# Tuning a minibinder against a TlpA family disulfide reductase

Target, a TlpA family protein disulfide reductase from Fulvivirgaceae: MIKKITFIAGIFFAMFFDVNAQESVEIIKFDRLESLINDKEGKVKIINFWATWCGPCVKELPHFEAAREEFSGKVSVNLISLDFADQLSKVNRFVQKKALKSDIYLLDEIDYNSWIDKVDKSWTGAIPATLIINEKTGERKFVESELEEKELYSLIQDFLSKS

Starting binder, 74 residues: RPRYIYFHYELPDDIELGDDDHVYFAVLNGEEYVFRGISPDDFDIDENAVPPPEFPDLTPEEQDELVRRFLESQ

Folding the sequences together gives this model.
């Protein structure tokens, strides 16, 4: 009798509080982004650069959310906000309003000369921009444009077929 | 020369510019700018770039209004 009551209370408590602890977007520096880029989990990795104030970026976000769901278990989707770090509360509200479920980070690196070329030498600084990596083969592609859903899916399927 | 993050502004349907006449938003050293040119390389902070209004939290509607005012001032 006493053992059953203790277990029920523990489960109930955990379910109520875990959700609130994970609502804020993590602020990262370039070293953390570089680790995400180089991490190898044997998936196709998508890293998308966006900002709440970038209309074309916001327009494509649903395509990445749909891809995350369609290719669940095979693809990781990472959304890297370039909003200023003092706009974190704006980013958090945006993520919640849009119900974004991908892994989301705010990159606090405003010295663009220090890191953009390390992501991809062809990057001129335009957003939206998307890096796609096959973690098994090391194949990568950088797309410096808005991606329609069909284009994004086609790229993912091509990368998956070469695994 | 300093690198900047930028995007090509999608004009609302009631505004039409020529094929080589674009509006861009750019971010350089933590500061926001709007400029008009043929390409992103036309960004010149002293000549053609205008800081946004004093309220940094721009909605899409506020961005459209900023761009309308910017184009009217050109």

The target's site combined a largely hydrophobic surface (W53, C54, P56, L82, F84, Y112, I127) with the T124–I127 loop and charged helix residues K59, K90 and D117. The binder's first strand paired with that loop through Y6, while its I5, F7 and V27 covered the hydrophobic surface.

All structures and binding changes here were computed, with nothing measured. Each variant was compared with the parent sequence, meaning the best design up to that point. Swaps always refer to binder residues.

## 1. D57N + R69E

Predicted binding was stronger. Binder loop residue D57 had formed a salt bridge with target K90, whereas asparagine only grazed Q87 and K90. Helix position 69 had no lasting contact either way. Losing a salt bridge does not explain a gain, and neither swap was tested alone. Both were carried forward.

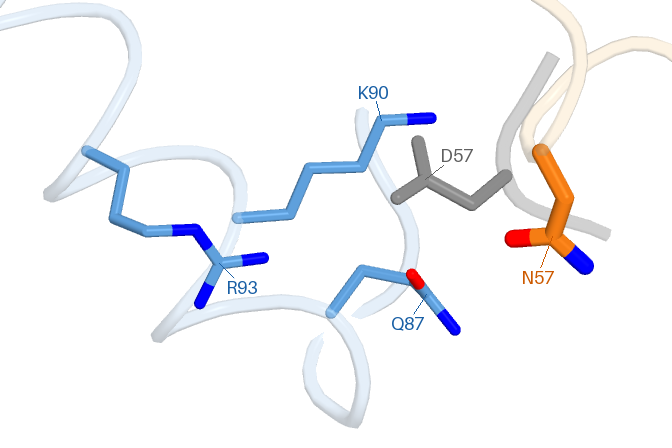
D57N near target Q87, K90 and R93, with the old side chain gray, the new one orange and target residues blue. Each close-up shows one of several predicted models, with close polar atoms joined by dashes; the text follows the consensus of the predictions, so the two can differ.

## 2. P56S

This variant ranked better and became the parent sequence. Like proline, serine in this binder loop lay against target W53 and made a backbone hydrogen bond to K90. It also hydrogen-bonded to target Q87, which proline's side chain cannot do, a likely source of the gain.

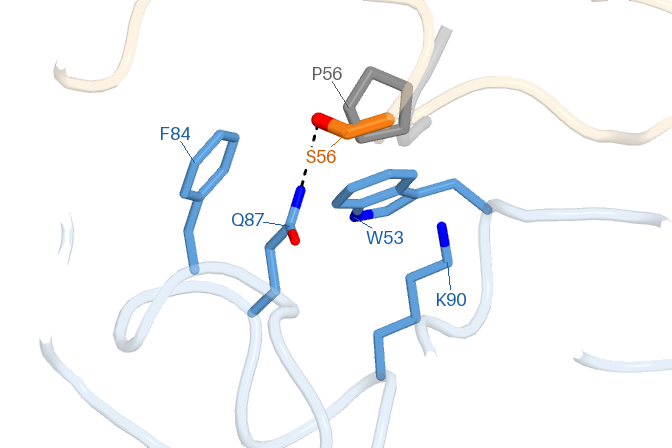
P56S with target W53, F84, Q87 and K90.

## 3. R36L

Predicted affinity fell sharply, and the swap was dropped. No reliable binding mode emerged. R36, on the binder's third strand, had made no lasting target contact, so the interface offers no explanation. It may have supported the binder's own fold.

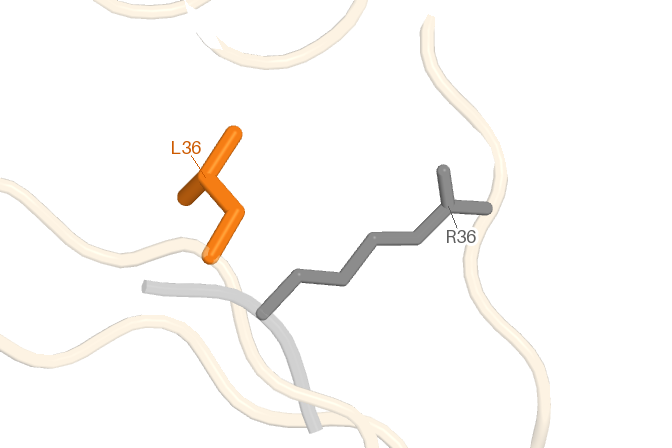
R36L overlaid on the parent's pose, with no target residue nearby.

## 4. Q63F

The swap was predicted to be harmful and was not kept. From the binder's helix, glutamine had hydrogen-bonded to the backbone of target W53. Phenylalanine rested against that tryptophan instead, and the ring contact apparently did not make up for replacing glutamine.

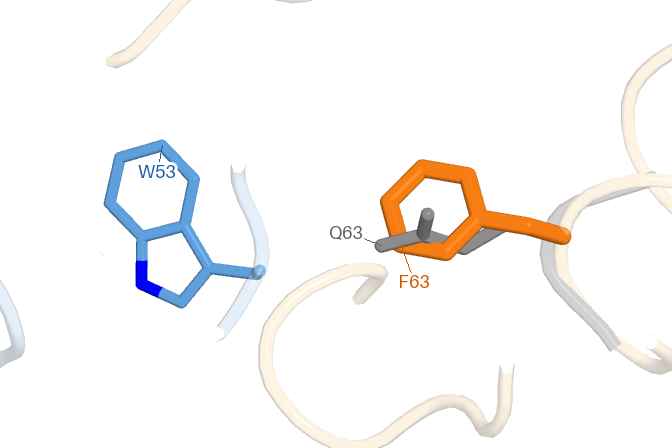
Q63F beside target W53.

## 5. P2K + S56D

This pair ranked worse and was discarded. Binder position 2 only brushed target N113 with either side chain. Aspartate at 56 kept the W53 and K90 contacts and reached F84, but lost the hydrogen bond to target Q87. Binder N57, which bonded to Q87 in the parent sequence, let go too. Those losses plausibly mattered, though P2K may have contributed.

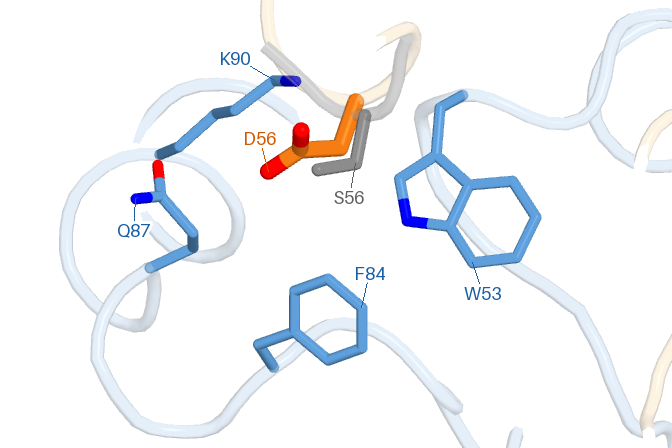
S56D with target W53, F84, Q87 and K90.

## 6. I45P + E54D + E72A

Together these were predicted to be harmless but no improvement, so the parent sequence stayed. Binder loop positions 45 and 54 and helix position 72 had no persistent target contact before or after, consistent with the unchanged ranking.

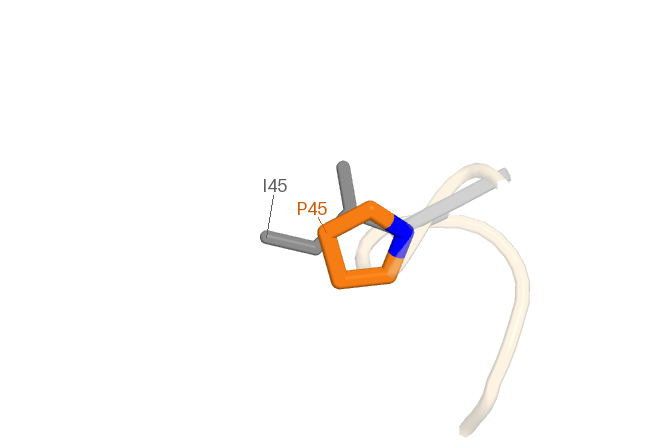
I45P, with no target residue in range.

## 7. Y6S + G30L + Q63Y

Predicted binding was much weaker, and the variant was rejected. The complex could not be modelled with confidence. Binder Y6 had hydrogen-bonded to target T124, lain along T124–A126 and paired its backbone with G125 and I127. Serine could keep backbone bonds in principle, but not the ring's packing. The variant also added bulk at G30, near target F84 and I110, and replaced Q63 beside W53, so the blame cannot be assigned.

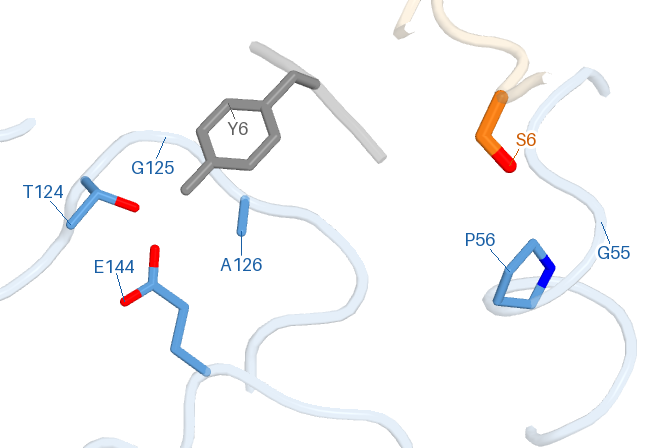
Y6S overlaid on the parent's pose, near target T124, G125 and A126.

## 8. R3V

Valine ranked far worse and was not adopted. No dependable pose was found. The binder's loop arginine had lain against target Y112 and N113, formed a salt bridge with D117 and hydrogen-bonded to the W123 backbone, while its own backbone bonded to N113. Valine has neither the reach nor the charge for D117 and W123, which probably cost an anchor.

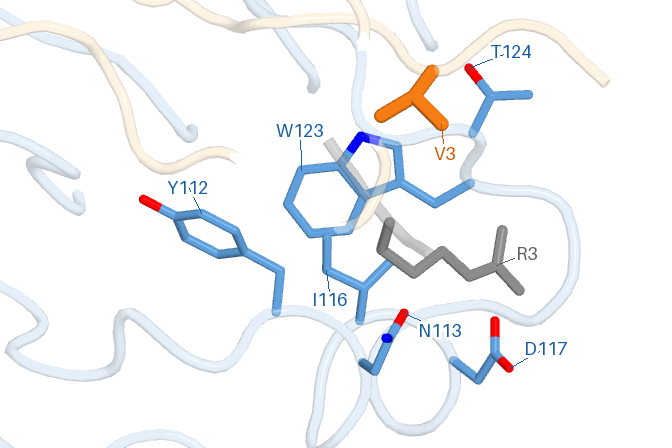
R3V overlaid on the parent's pose, near target Y112, N113, D117 and W123.

## 9. L28K

Predicted affinity dropped steeply, so leucine stayed. On the binder's second strand, L28 had only skimmed target Y112. Lysine made no lasting contact, and the binder shifted on the target. So slight a contact hardly explains the loss, but a charge here may have disturbed the sheet's packing.

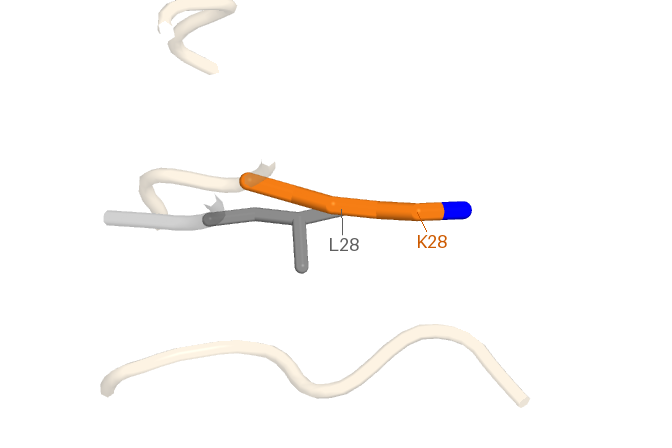
L28K with the old binder overlaid on the new pose and no target residue nearby.

## 10. H8E + D19P

The ranking was essentially unchanged, and the pair was not kept. Histidine and glutamate on the binder's first strand each just grazed target P56, and loop position 19 stayed clear of the interface. There was little contact to gain or lose.

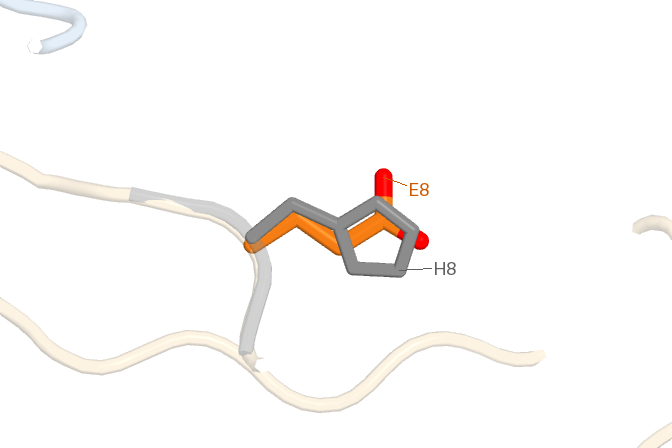
H8E, with no target residue close enough to draw.

## 11. I5V

This variant was predicted to bind far more weakly and was rejected. Its placement on the target became uncertain. Binder I5 had nestled among target L82, Y112, I116, G125 and I127. Valine is just one carbon smaller, suggesting that this hydrophobic pocket tolerates underfilling poorly.

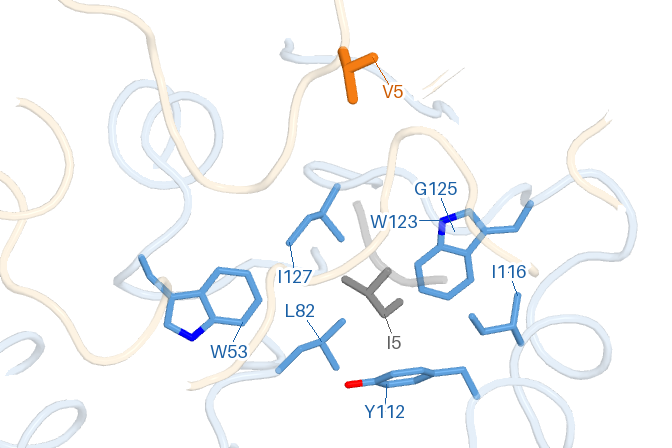
I5V overlaid on the parent's pose, among target L82, Y112, I116, G125 and I127.

## 12. G30V + L58D

Predicted binding weakened greatly, and neither swap was kept. No trustworthy complex resulted. Binder loop residue G30 had sat lightly against target F84 and I110, while L58 had no lasting contact. Valine may have crowded the site or strained the loop, but the new charge at 58 could also be responsible.

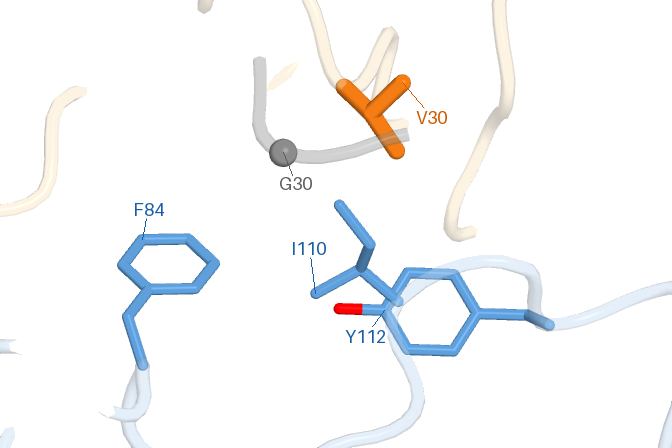
G30V overlaid on the parent's pose, near target F84, I110 and Y112.

## 13. P2F + G30A

These ranked far worse and were discarded. Again the binding mode was unresolved. Binder P2 had only brushed target N113, and alanine added a mere methyl group near F84 and I110. Leucine, valine and alanine at 30 had now each accompanied a large loss. That suggests a need for glycine's size or flexibility, though none was tested alone.

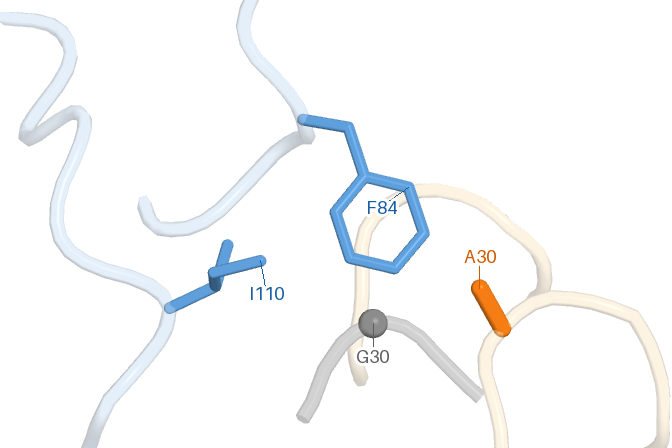
G30A overlaid on the parent's pose, near target F84 and I110.

## 14. H8E + I45P + P52V

Predicted affinity rose, and all three swaps entered the parent sequence. Position 8 still only grazed target P56, and loop positions 45 and 52 stayed out of contact. Elsewhere, binder F25 gained packing against target W53, while I5 lost it with G125 and I127, and E10 with P56. The benefit may have come from subtle reseating. H8E and I45P had appeared in neutral variants, but P52V was never isolated and cannot take sole credit.

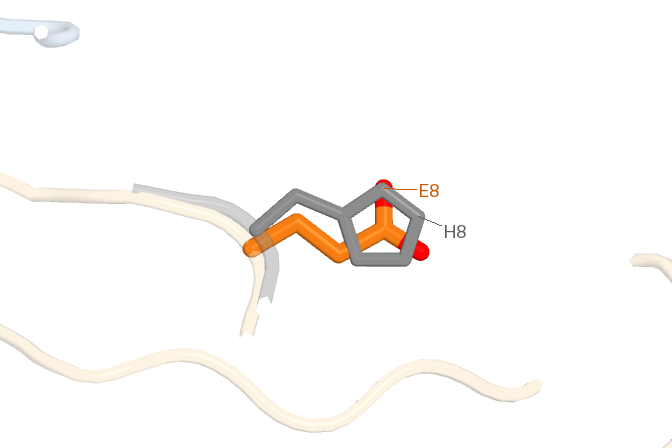
H8E in this variant, with no target residue in range.

## 15. Q63Y

Tyrosine ranked worse and was dropped. Binder Q63 by now only brushed target W53, and tyrosine added a hydrogen bond to that residue's backbone. However, binder F25 lost its contact with W53 as F55 gained one. Both aromatics tried alone at 63 did worse, perhaps because a bulky ring disturbs the packing around the tryptophan.

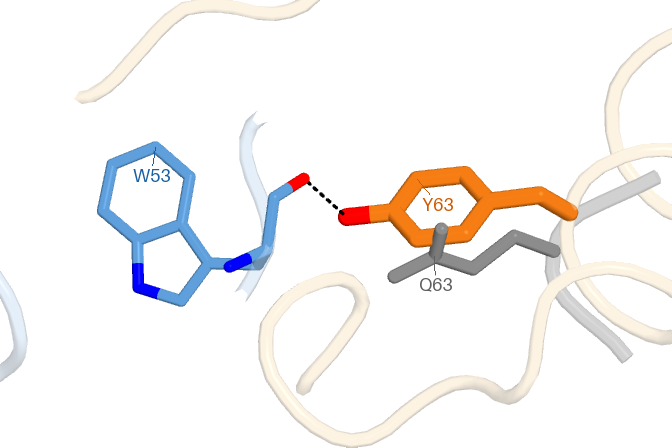
Q63Y beside target W53.

## 16. R1S + S56Y

The pair was predicted to be very harmful and was not retained. Binder position 1 stayed in glancing contact with target N113. Tyrosine at 56 kept the W53 and K90 contacts but merely leaned on Q87, and both positions 56 and 57 lost their hydrogen bonds to it. This echoed the S56D variant, although R1S clouds the comparison.

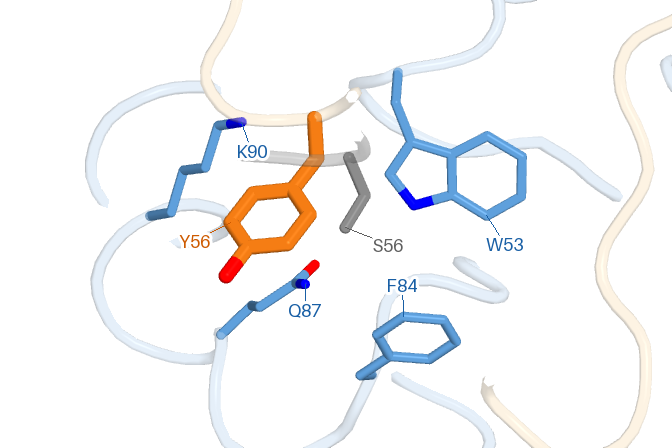
S56Y with target W53, F84, Q87 and K90.

## 17. F7I + S56L + N57Q

Predicted binding was far weaker, so the parent sequence stood. Binder F7 had covered target W53, C54, P56 and I127, and isoleucine no longer reached P56. Leucine at 56 kept only W53, and glutamine at 57 just grazed Q87. Binder E10 also lost its salt bridge to target K59. Extra packing by binder R3 and I5, chiefly on target I116, apparently could not offset these combined losses.

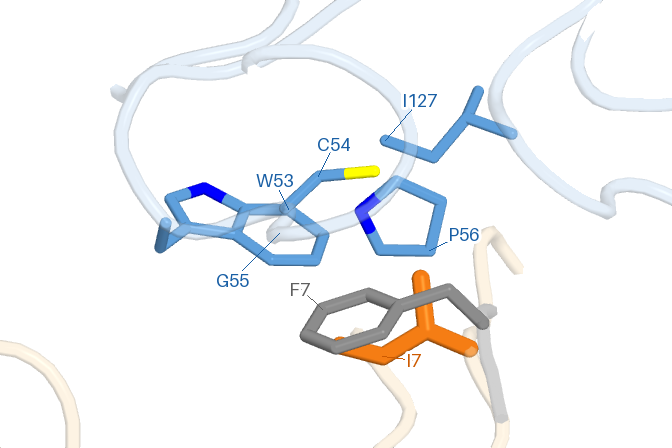
F7I with target W53, C54, G55, P56 and I127.

## 18. R3L + Y4F + I5F

This variant was predicted to bind more weakly and was set aside. Binder L3 kept the backbone bond to target N113 and touched I116, but gave up Y112, the D117 salt bridge and the W123 hydrogen bond. Position 4 remained peripheral. F5 extended beyond target L82 and Y112 to W115, I116, W123 and G125. Greater hydrophobic contact may have failed to replace arginine's polar bonds, but the effects cannot be separated.

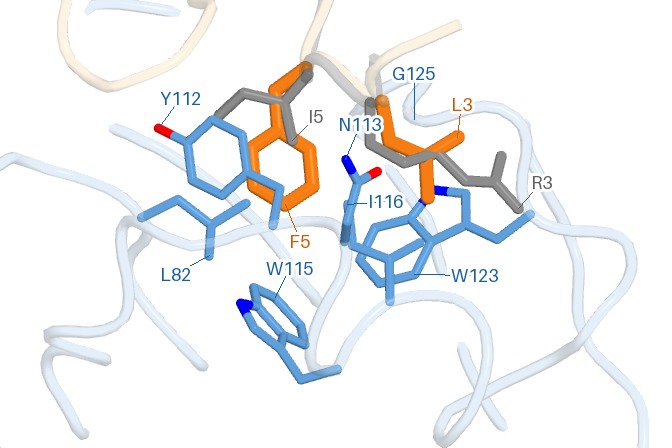
I5F and R3L among target L82, Y112, N113, W115, I116 and W123.

## What the target wants

The best design was variant 14, carrying H8E + I45P + P52V + P56S + D57N + R69E. It ranked far better than the start, with a confidently modelled interface.

Final sequence: RPRYIYFEYELPDDIELGDDDHVYFAVLNGEEYVFRGISPDDFDPDENAVPVPEFSNLTPEEQDELVREFLESQ

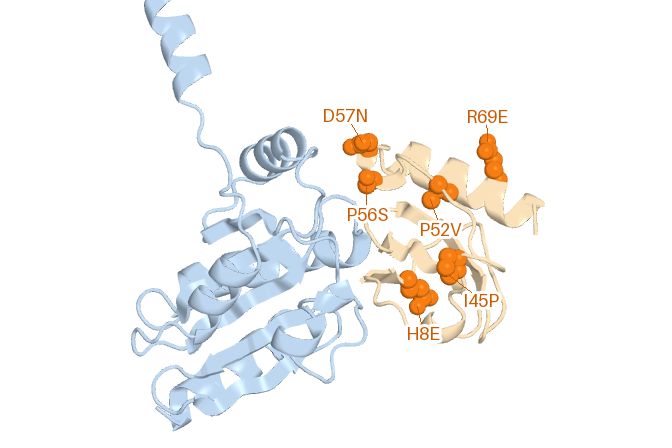
The final complex, with the target pale blue, the binder pale orange and side chains changed from the start as orange spheres.

The predictions favor a binder strand paired with target G125 and I127, carrying isoleucine at 5 against L82 and Y112, tyrosine at 6 along T124–A126, and phenylalanine at 7 over W53, C54 and P56. The evidence was most direct for I5, since Y6 and F7 changed only alongside other swaps. Binder F25, V27 and E32, never varied, added packing against target W53 and F84.

Around that core, the predictions favor a long, positive arginine at binder position 3 for target D117, and small polar side chains, S56 and N57, for target Q87. Binder E10 paired with target K59, while a salt bridge to K90 appeared dispensable.

They argue against shrinking I5, putting aromatics at 63 and, less certainly, replacing G30 or enlarging S56. Binder L28 and R36 also looked worth keeping, despite having little or no target contact.